Q: The target is the SUN domain of Arabidopsis thaliana SUN domain-containing protein 5: NGSSQLVNNGTRYRLEPDGNGYNYASAMKGAKVVDHNKEAKGASNVLGKDHDKYLRNPCSVSDKYVVIELAEETLVDTVRIANFEHYSSNPKEFSLSGSLSFPSDMWTPAGSFAAANVKQIQSFRLPEPKWLRYLKLNLVSHYGSEFYCTLSVVEVFGIDA

The starting design is a 63-residue minibinder: GIYGKFLQAAFGGSSDEEILRVLEELQQEPDKNEDDDPEVDVLFYMLNVLLAVLIEQARRRNQ

Here is the predicted structure of the unmutated complex.
Amino acid sequence: NGSSQLVNNGTRYRLEPDGNGYNYASAMKGAKVVDHNKEAKGASNVLGKDHDKYLRNPCSVSDKYVVIELAEETLVDTVRIANFEHYSSNPKEFSLSGSLSFPSDMWTPAGSFAAANVKQIQSFRLPEPKWLRYLKLNLVSHYGSEFYCTLSVVEVFGIDA
Amino acid sequence: GIYGKFLQAAFGGSSDEEILRVLEELQQEPDKNEDDDPEVDVLFYMLNVLLAVLIEQARRRNQ
Repeated sequence: NGSSQLVNNGTRYRLEPDGNGYNYASAMKGAKVVDHNKEAKGASNVLGKDHDKYLRNPCSVSDKYVVIELAEETLVDTVRIANFEHYSSNPKEFSLSGSLSFPSDMWTPAGSFAAANVKQIQSFRLPEPKWLRYLKLNLVSHYGSEFYCTLSVVEVFGIDA
Repeated sequence: GIYGKFLQAAFGGSSDEEILRVLEELQQEPDKNEDDDPEVDVLFYMLNVLLAVLIEQARRRNQ
């Protein structure tokens, strides 16, 4: 791969050509959604470059999740999410779990988080970095009372070696 | 069309059953108009309005 690196405290992070951290959840790099709740529409859109597209669920659905196969087996330390859509409810509480295999009957918890009620990208550092190839994102609660709950972006950062 | 059904459901004194029927129909429309234009924003707005009407009608019955 042609990406440059950043060394921080002895850890080597792969970078994008523009200097930003390498996103292991990018569809352009081979990441893909391998599972989602049946009500979900557009789940793969969260991995794409077109941030006007989105994952959509009726907010009333009780079990909203996506499972992402990362571009590489990754020691994940940071996840970013955003909802840019108007007239939909922003995510509030969400949890992450991970696995090295899929399908998996044993998901290792990777963190529980509370997002702010904003239409901006937000970063969340895992309590401890986790080696995983598959990341399960559970959308636990939402702000507001709109009919649809949407998510525009999921990005995943860490190291692959 | 669907806009006229929305107006009747939202403002025409419709029963919960009629409003729920239009809500279901609106949920099918996004497959055709899911892209990022103003039409999708309008669709989400219509769903939000119908949900609010159902909630308000339920509140009034319980007073």

A: All the structures and binding outcomes here are computed predictions, not measurements.

Q: How would you classify the effect of the binder substitution L51→K on binding: increased, decreased or unchanged?

A: Greatly decreased, in the prediction. The binder's L51, on helix 3, rests against the target's F147, and with lysine there is no reliable bound structure. A charged side chain is probably a poor replacement for leucine's nonpolar contact with that ring. The starting design stays the running best.

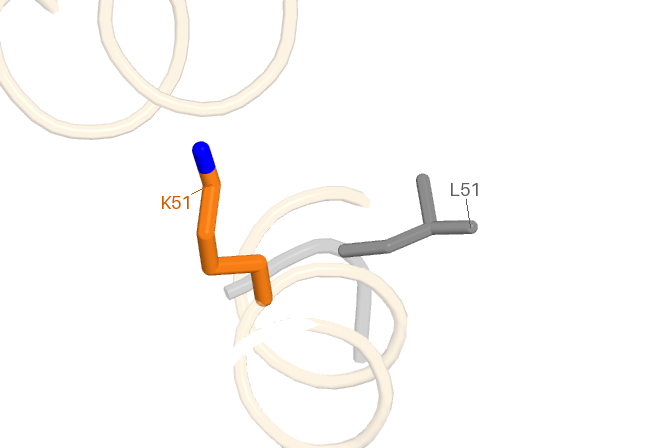
L51→K, with the old binder laid onto the new pose, the old side chain gray and the new one orange; target residues, blue in close-ups, are too distant to appear. Here and below, any dashes link polar atoms that lie close in one sampled model; some don't hold up in repeat predictions, and the text doesn't count them.

Q: Is the Q27→M/D41→N/L47→A variant a stronger binder?

A: No, it is predicted to be weaker and is dropped. Binder position 27, on helix 2, still touches the target's F147. On helix 3, N41 stays against target Y87 and removes a like-charge pairing with target E85, while A47 keeps target F147 but loses Y148. Elsewhere, binder D31 gains target Y54 and R56, and binder D36 leaves target D52. Shortening the leucine may cost nonpolar contact, but its effect is not isolated.

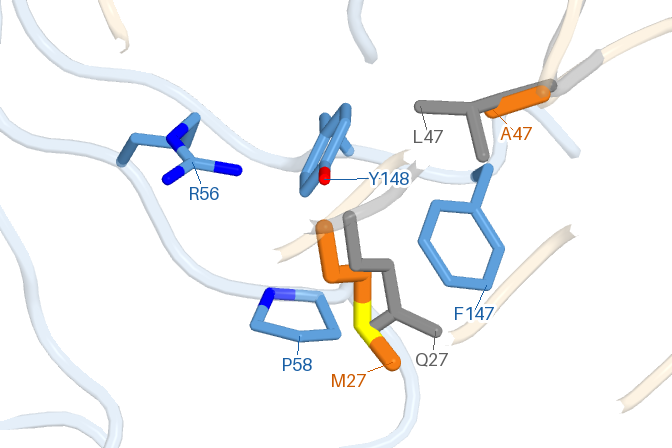
Q27→M and L47→A, with target R56, P58, F147 and Y148.

Q: Is the D41→Y variant going to bind the target worse?

A: Yes, far worse by prediction, so it is set aside. The binder's D41 lies against target Y87, close to the negative E85. Removing that apparent repulsion looks attractive, yet the tyrosine variant cannot be placed with confidence. The ring may be too bulky here.

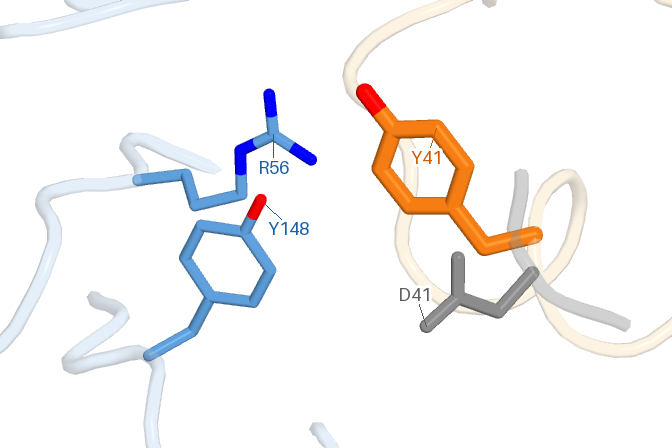
D41→Y, with the old binder laid onto the new pose, beside target R56 and Y148.

Q: Does the E34→M/D41→W/Y45→F variant lose affinity?

A: Yes, predicted affinity falls sharply, and the running best stands. Beforehand, the backbone of binder loop residue E34 hydrogen-bonds to target Y54, while binder Y45, on helix 3, has no steady contact. Afterward, no dependable complex emerges. Another large ring at 41 is a plausible cause, though the other substitutions may contribute.

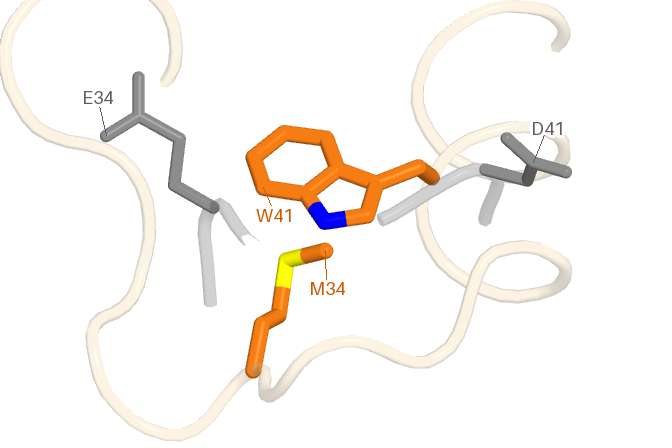
E34→M and D41→W, with the old binder laid onto the new pose and no target residue in range.

Q: After Q27→Y, does binding go down?

A: Yes, modelled binding goes down a long way, so glutamine stays. The binder's Q27 sits against target F147, whereas the tyrosine variant has no trustworthy pose. A rigid ring may not fit where a flexible chain does.

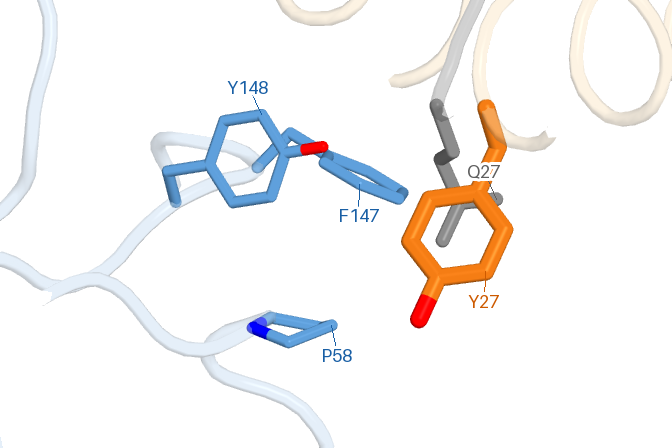
Q27→Y, with target P58, F147 and Y148.

Q: Is binding increased, decreased or unchanged by I19→V/Q27→M/P30→V?

A: Greatly increased, according to the prediction, and this becomes the running best. All three lie on helix 2. Position 19 has no steady target contact either way, and 27 stays on target F147. Unlike the proline, V30 nestles against target R56 and Y148. Binder D31 gains a salt bridge to target R56, binder D35 reaches target N45 and K53, and binder D36 leaves the like-charged target D52. Replacing proline may both steady the helix and add packing, but no substitution can take the credit alone.

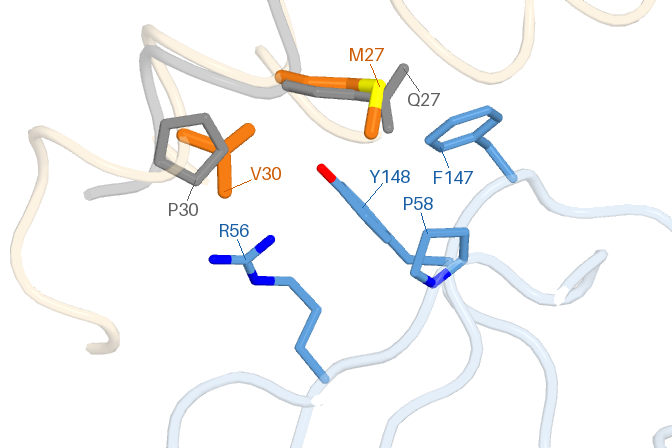
Q27→M and P30→V, with target R56, P58, F147 and Y148.

Q: Does M27→Q/E39→I/N62→Q make that design a stronger binder?

A: No, it is expected to bind about as well, and is not kept. Binder Q27 still touches target F147, and 39 and 62, on helix 3, remain without steady contacts. Nearby changes may offset each other: for example, binder V30 loses target Y148 and binder D31 loses its salt bridge to target K41, while binder D35 gains one to target R56.

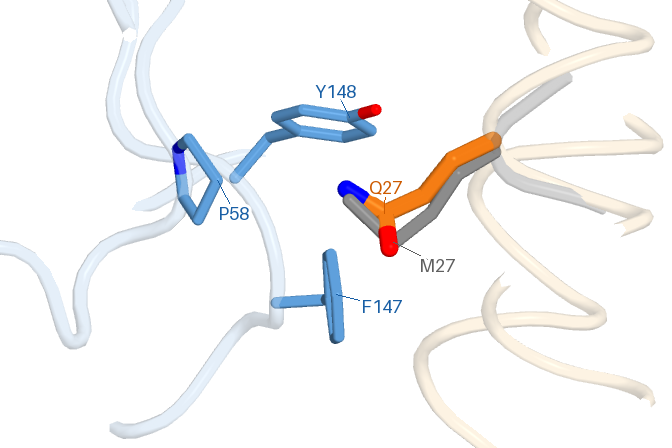
M27→Q, with target P58, F147 and Y148.

Q: Will D36→N/F44→V/N48→A bind worse?

A: Yes, it is predicted to bind far worse and is discarded. In the running best, loop residue D36 is near the like-charged target D50. On helix 3, F44 contacts target Y54, R56, Y87, S88, Y148 and T150, while N48 hydrogen-bonds to the backbone of target Y87 and F147 and touches E146. The variant has no reliable pose. Alanine cannot make those side-chain hydrogen bonds and valine offers less surface, but this trial cannot separate the causes.

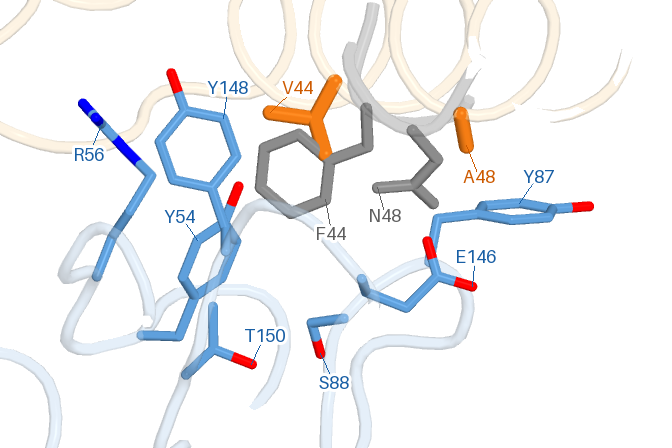
F44→V and N48→A, with target Y54, R56, Y87, S88, E146, Y148 and T150.

Q: Does N62→Q alone cost affinity?

A: No, computed affinity is preserved, and the running best stays. Near the binder's C-terminus, neither amide makes steady contact with the target.

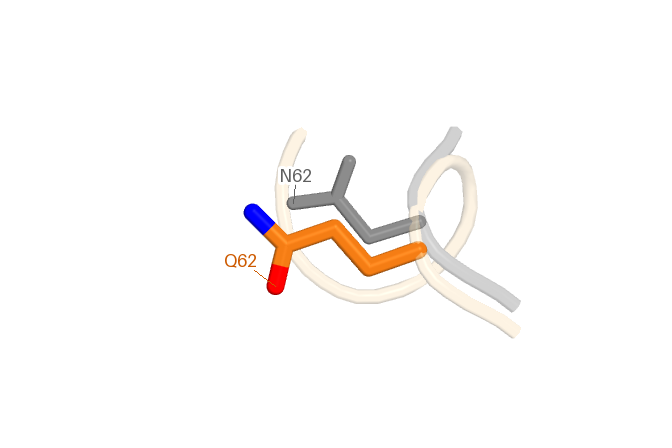
N62→Q, with no target residue near enough to draw.

Q: Does binding drop after Y45→Q?

A: No, predicted binding goes up instead, and Q45 is carried forward. In the running best, binder Y45 leans on target Y87, and the smaller, polar glutamine does the same. The contacts do not explain the gain.

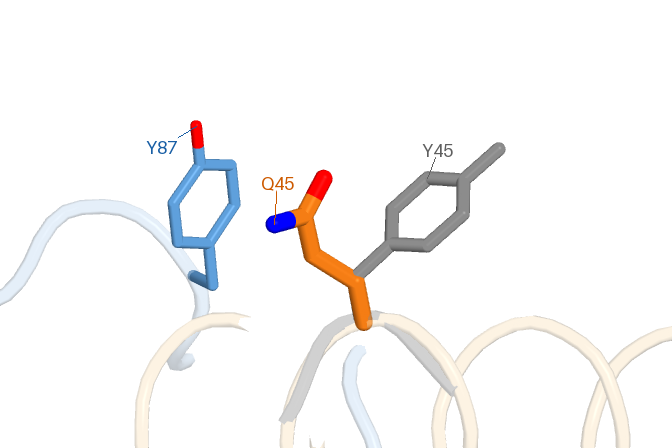
Y45→Q, with target Y87.

Q: How would you classify the effect of D35→E?

A: Predicted binding is essentially unchanged, so aspartate stays. Either acid in this binder loop hydrogen-bonds to target N45 and Y54 and lies against K53 and Y54. Binder D36 picks up contact with target D52, but the loop seems to absorb the extra length.

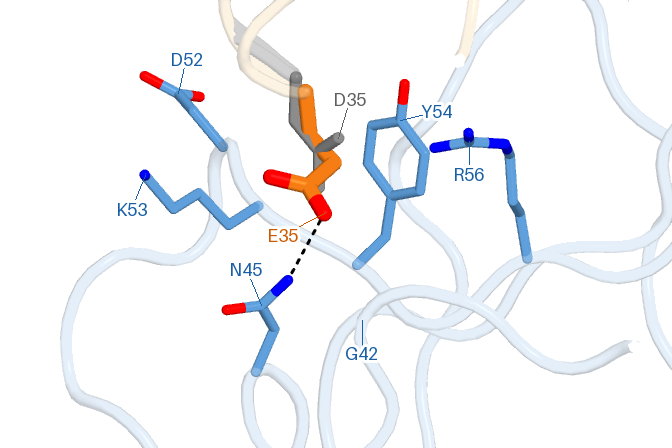
D35→E, with target G42, N45, D52, K53, Y54 and R56.

Q: Is E34→D a stronger binder?

A: No, it is modelled to bind about as well and is not adopted. The shorter acid loses binder E34's salt bridge to target K53, and binder D36 settles against the like-charged target D52. That bridge apparently contributes little.

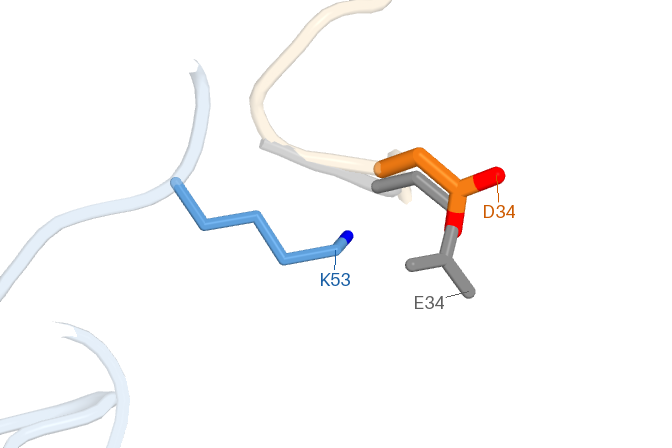
E34→D, with target K53.

Q: Is D37→K going to bind worse?

A: No, slightly better in the prediction, making it the running best. Binder D37, on helix 3, has no steady contact, whereas lysine touches target D52 and forms a salt bridge with target E85. A positive charge plausibly suits these acids. The binder's loop also changes partners: E34 switches its salt bridge from target K53 to R56, and D35 forms one with K53 while losing target N45.

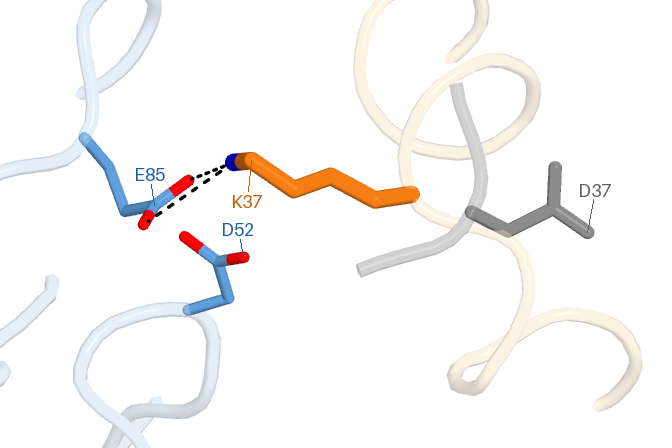
D37→K, with target D52 and E85.

Q: Does M27→Q on its own lose affinity?

A: No, expected affinity holds, and M27 remains in the running best. Both side chains lie against target F147. This suggests that methionine is not the main source of the earlier gain from I19→V/Q27→M/P30→V.

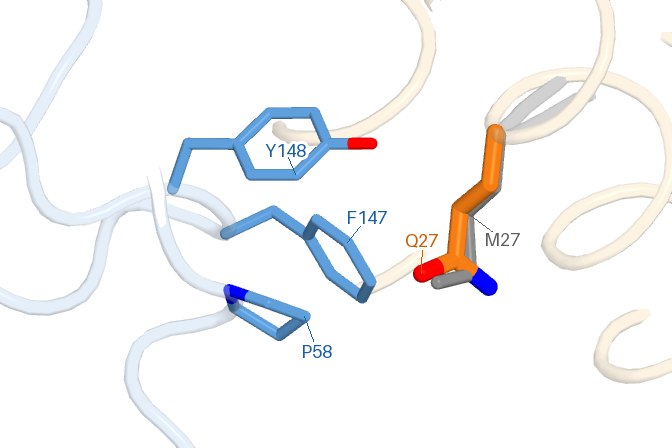
M27→Q, with target P58, F147 and Y148.

Q: After L23→F/N48→R/L51→E, does binding go down?

A: Yes, computed binding falls steeply, and none of these is kept. Binder L23, on helix 2, and L51 both touch target F147, and binder N48 bonds to the target's backbone. The variant yields no convincing complex. Added bulk and charge around F147 probably disrupt that fit, though the individual effects are unknown.

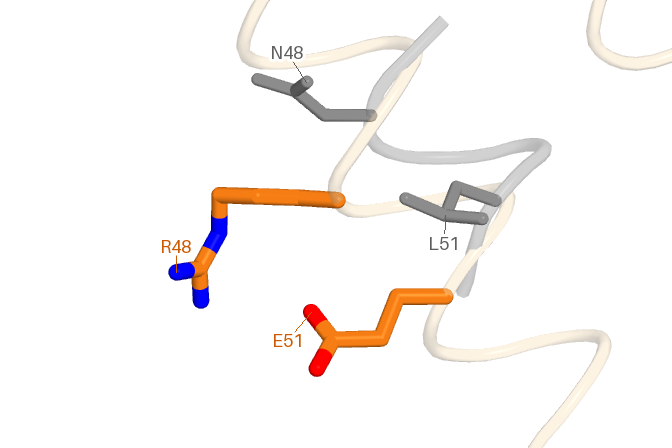
N48→R and L51→E, with the old binder laid onto the new pose and no target residue in range.

Q: Does M27→Q/K32→E/E39→I leave binding increased, decreased or unchanged?

A: About unchanged, as predicted, so the running best stands. Binder Q27 keeps target F147, and neither 32, on helix 2, nor 39 steadily touches the target before or after. Binder E34 loses its salt bridge to target R56, again with little apparent cost.

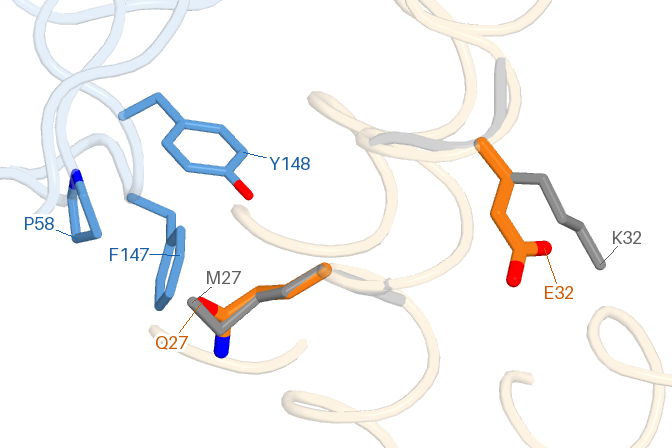
M27→Q and K32→E, with target P58, F147 and Y148.

Q: Is the F44→V variant a stronger binder?

A: No, it is predicted to bind about as well, and F44 stays. Valine keeps target Y87 and Y148 but gives up Y54, R56, S88 and T150, while binder N48 gains a hydrogen bond to target E146 that may compensate. The large loss with D36→N/F44→V/N48→A therefore more likely involves N48→A, though D36→N, the combination or the different background could matter.

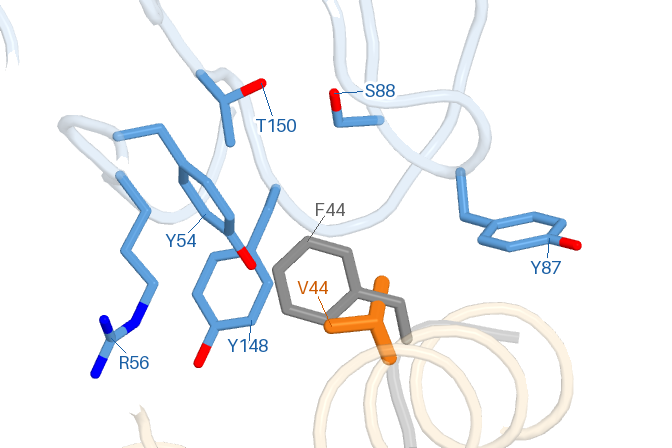
F44→V, with target Y54, R56, Y87, S88, Y148 and T150.

Q: Which design is best overall?

A: The one carrying I19→V/Q27→M/P30→V/D37→K/Y45→Q, which has a confidently modelled interface and is predicted to bind far better than the start: GIYGKFLQAAFGGSSDEEVLRVLEELMQEVDKNEDDKPEVDVLFQMLNVLLAVLIEQARRRNQ

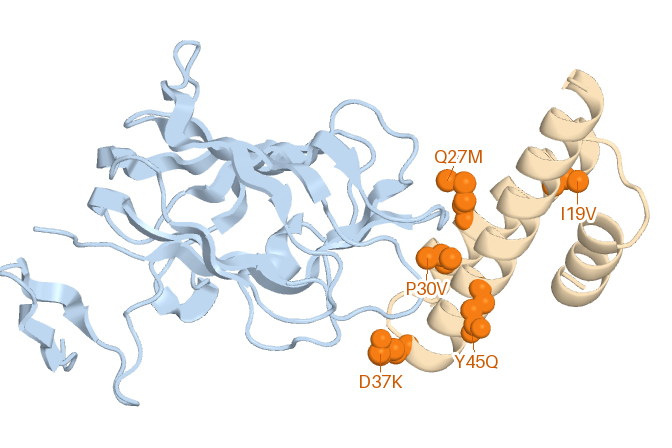
The final complex, with the target pale blue, the binder pale orange and side chains that differ from the start as orange spheres.

Q: What does this target want from a binder?

A: The predictions favor nonpolar side chains around the target's F147 and Y148: leucines at binder positions 23, 47 and 51, and valine at 30, although only 51 is tested alone. They also favor keeping binder N48, whose amide bonds to the target's backbone. Binder position 27 accepts flexible methionine or glutamine, and 44 accepts phenylalanine or valine, so a residue with many contacts is not necessarily irreplaceable.

Around that core, they favor glutamine over tyrosine at binder position 45 and, slightly, lysine at 37, facing target D52 and E85. The binder's acids at 31, 34 and 35 meet the target's basic K41, K53 and R56, with either acid tolerated at 34 and 35.

The predictions argue against aromatic rings at binder positions 27 and 41 and a charge at 51. Shrinking L47 or replacing N48 also looks unfavorable, though that evidence comes only from combined substitutions.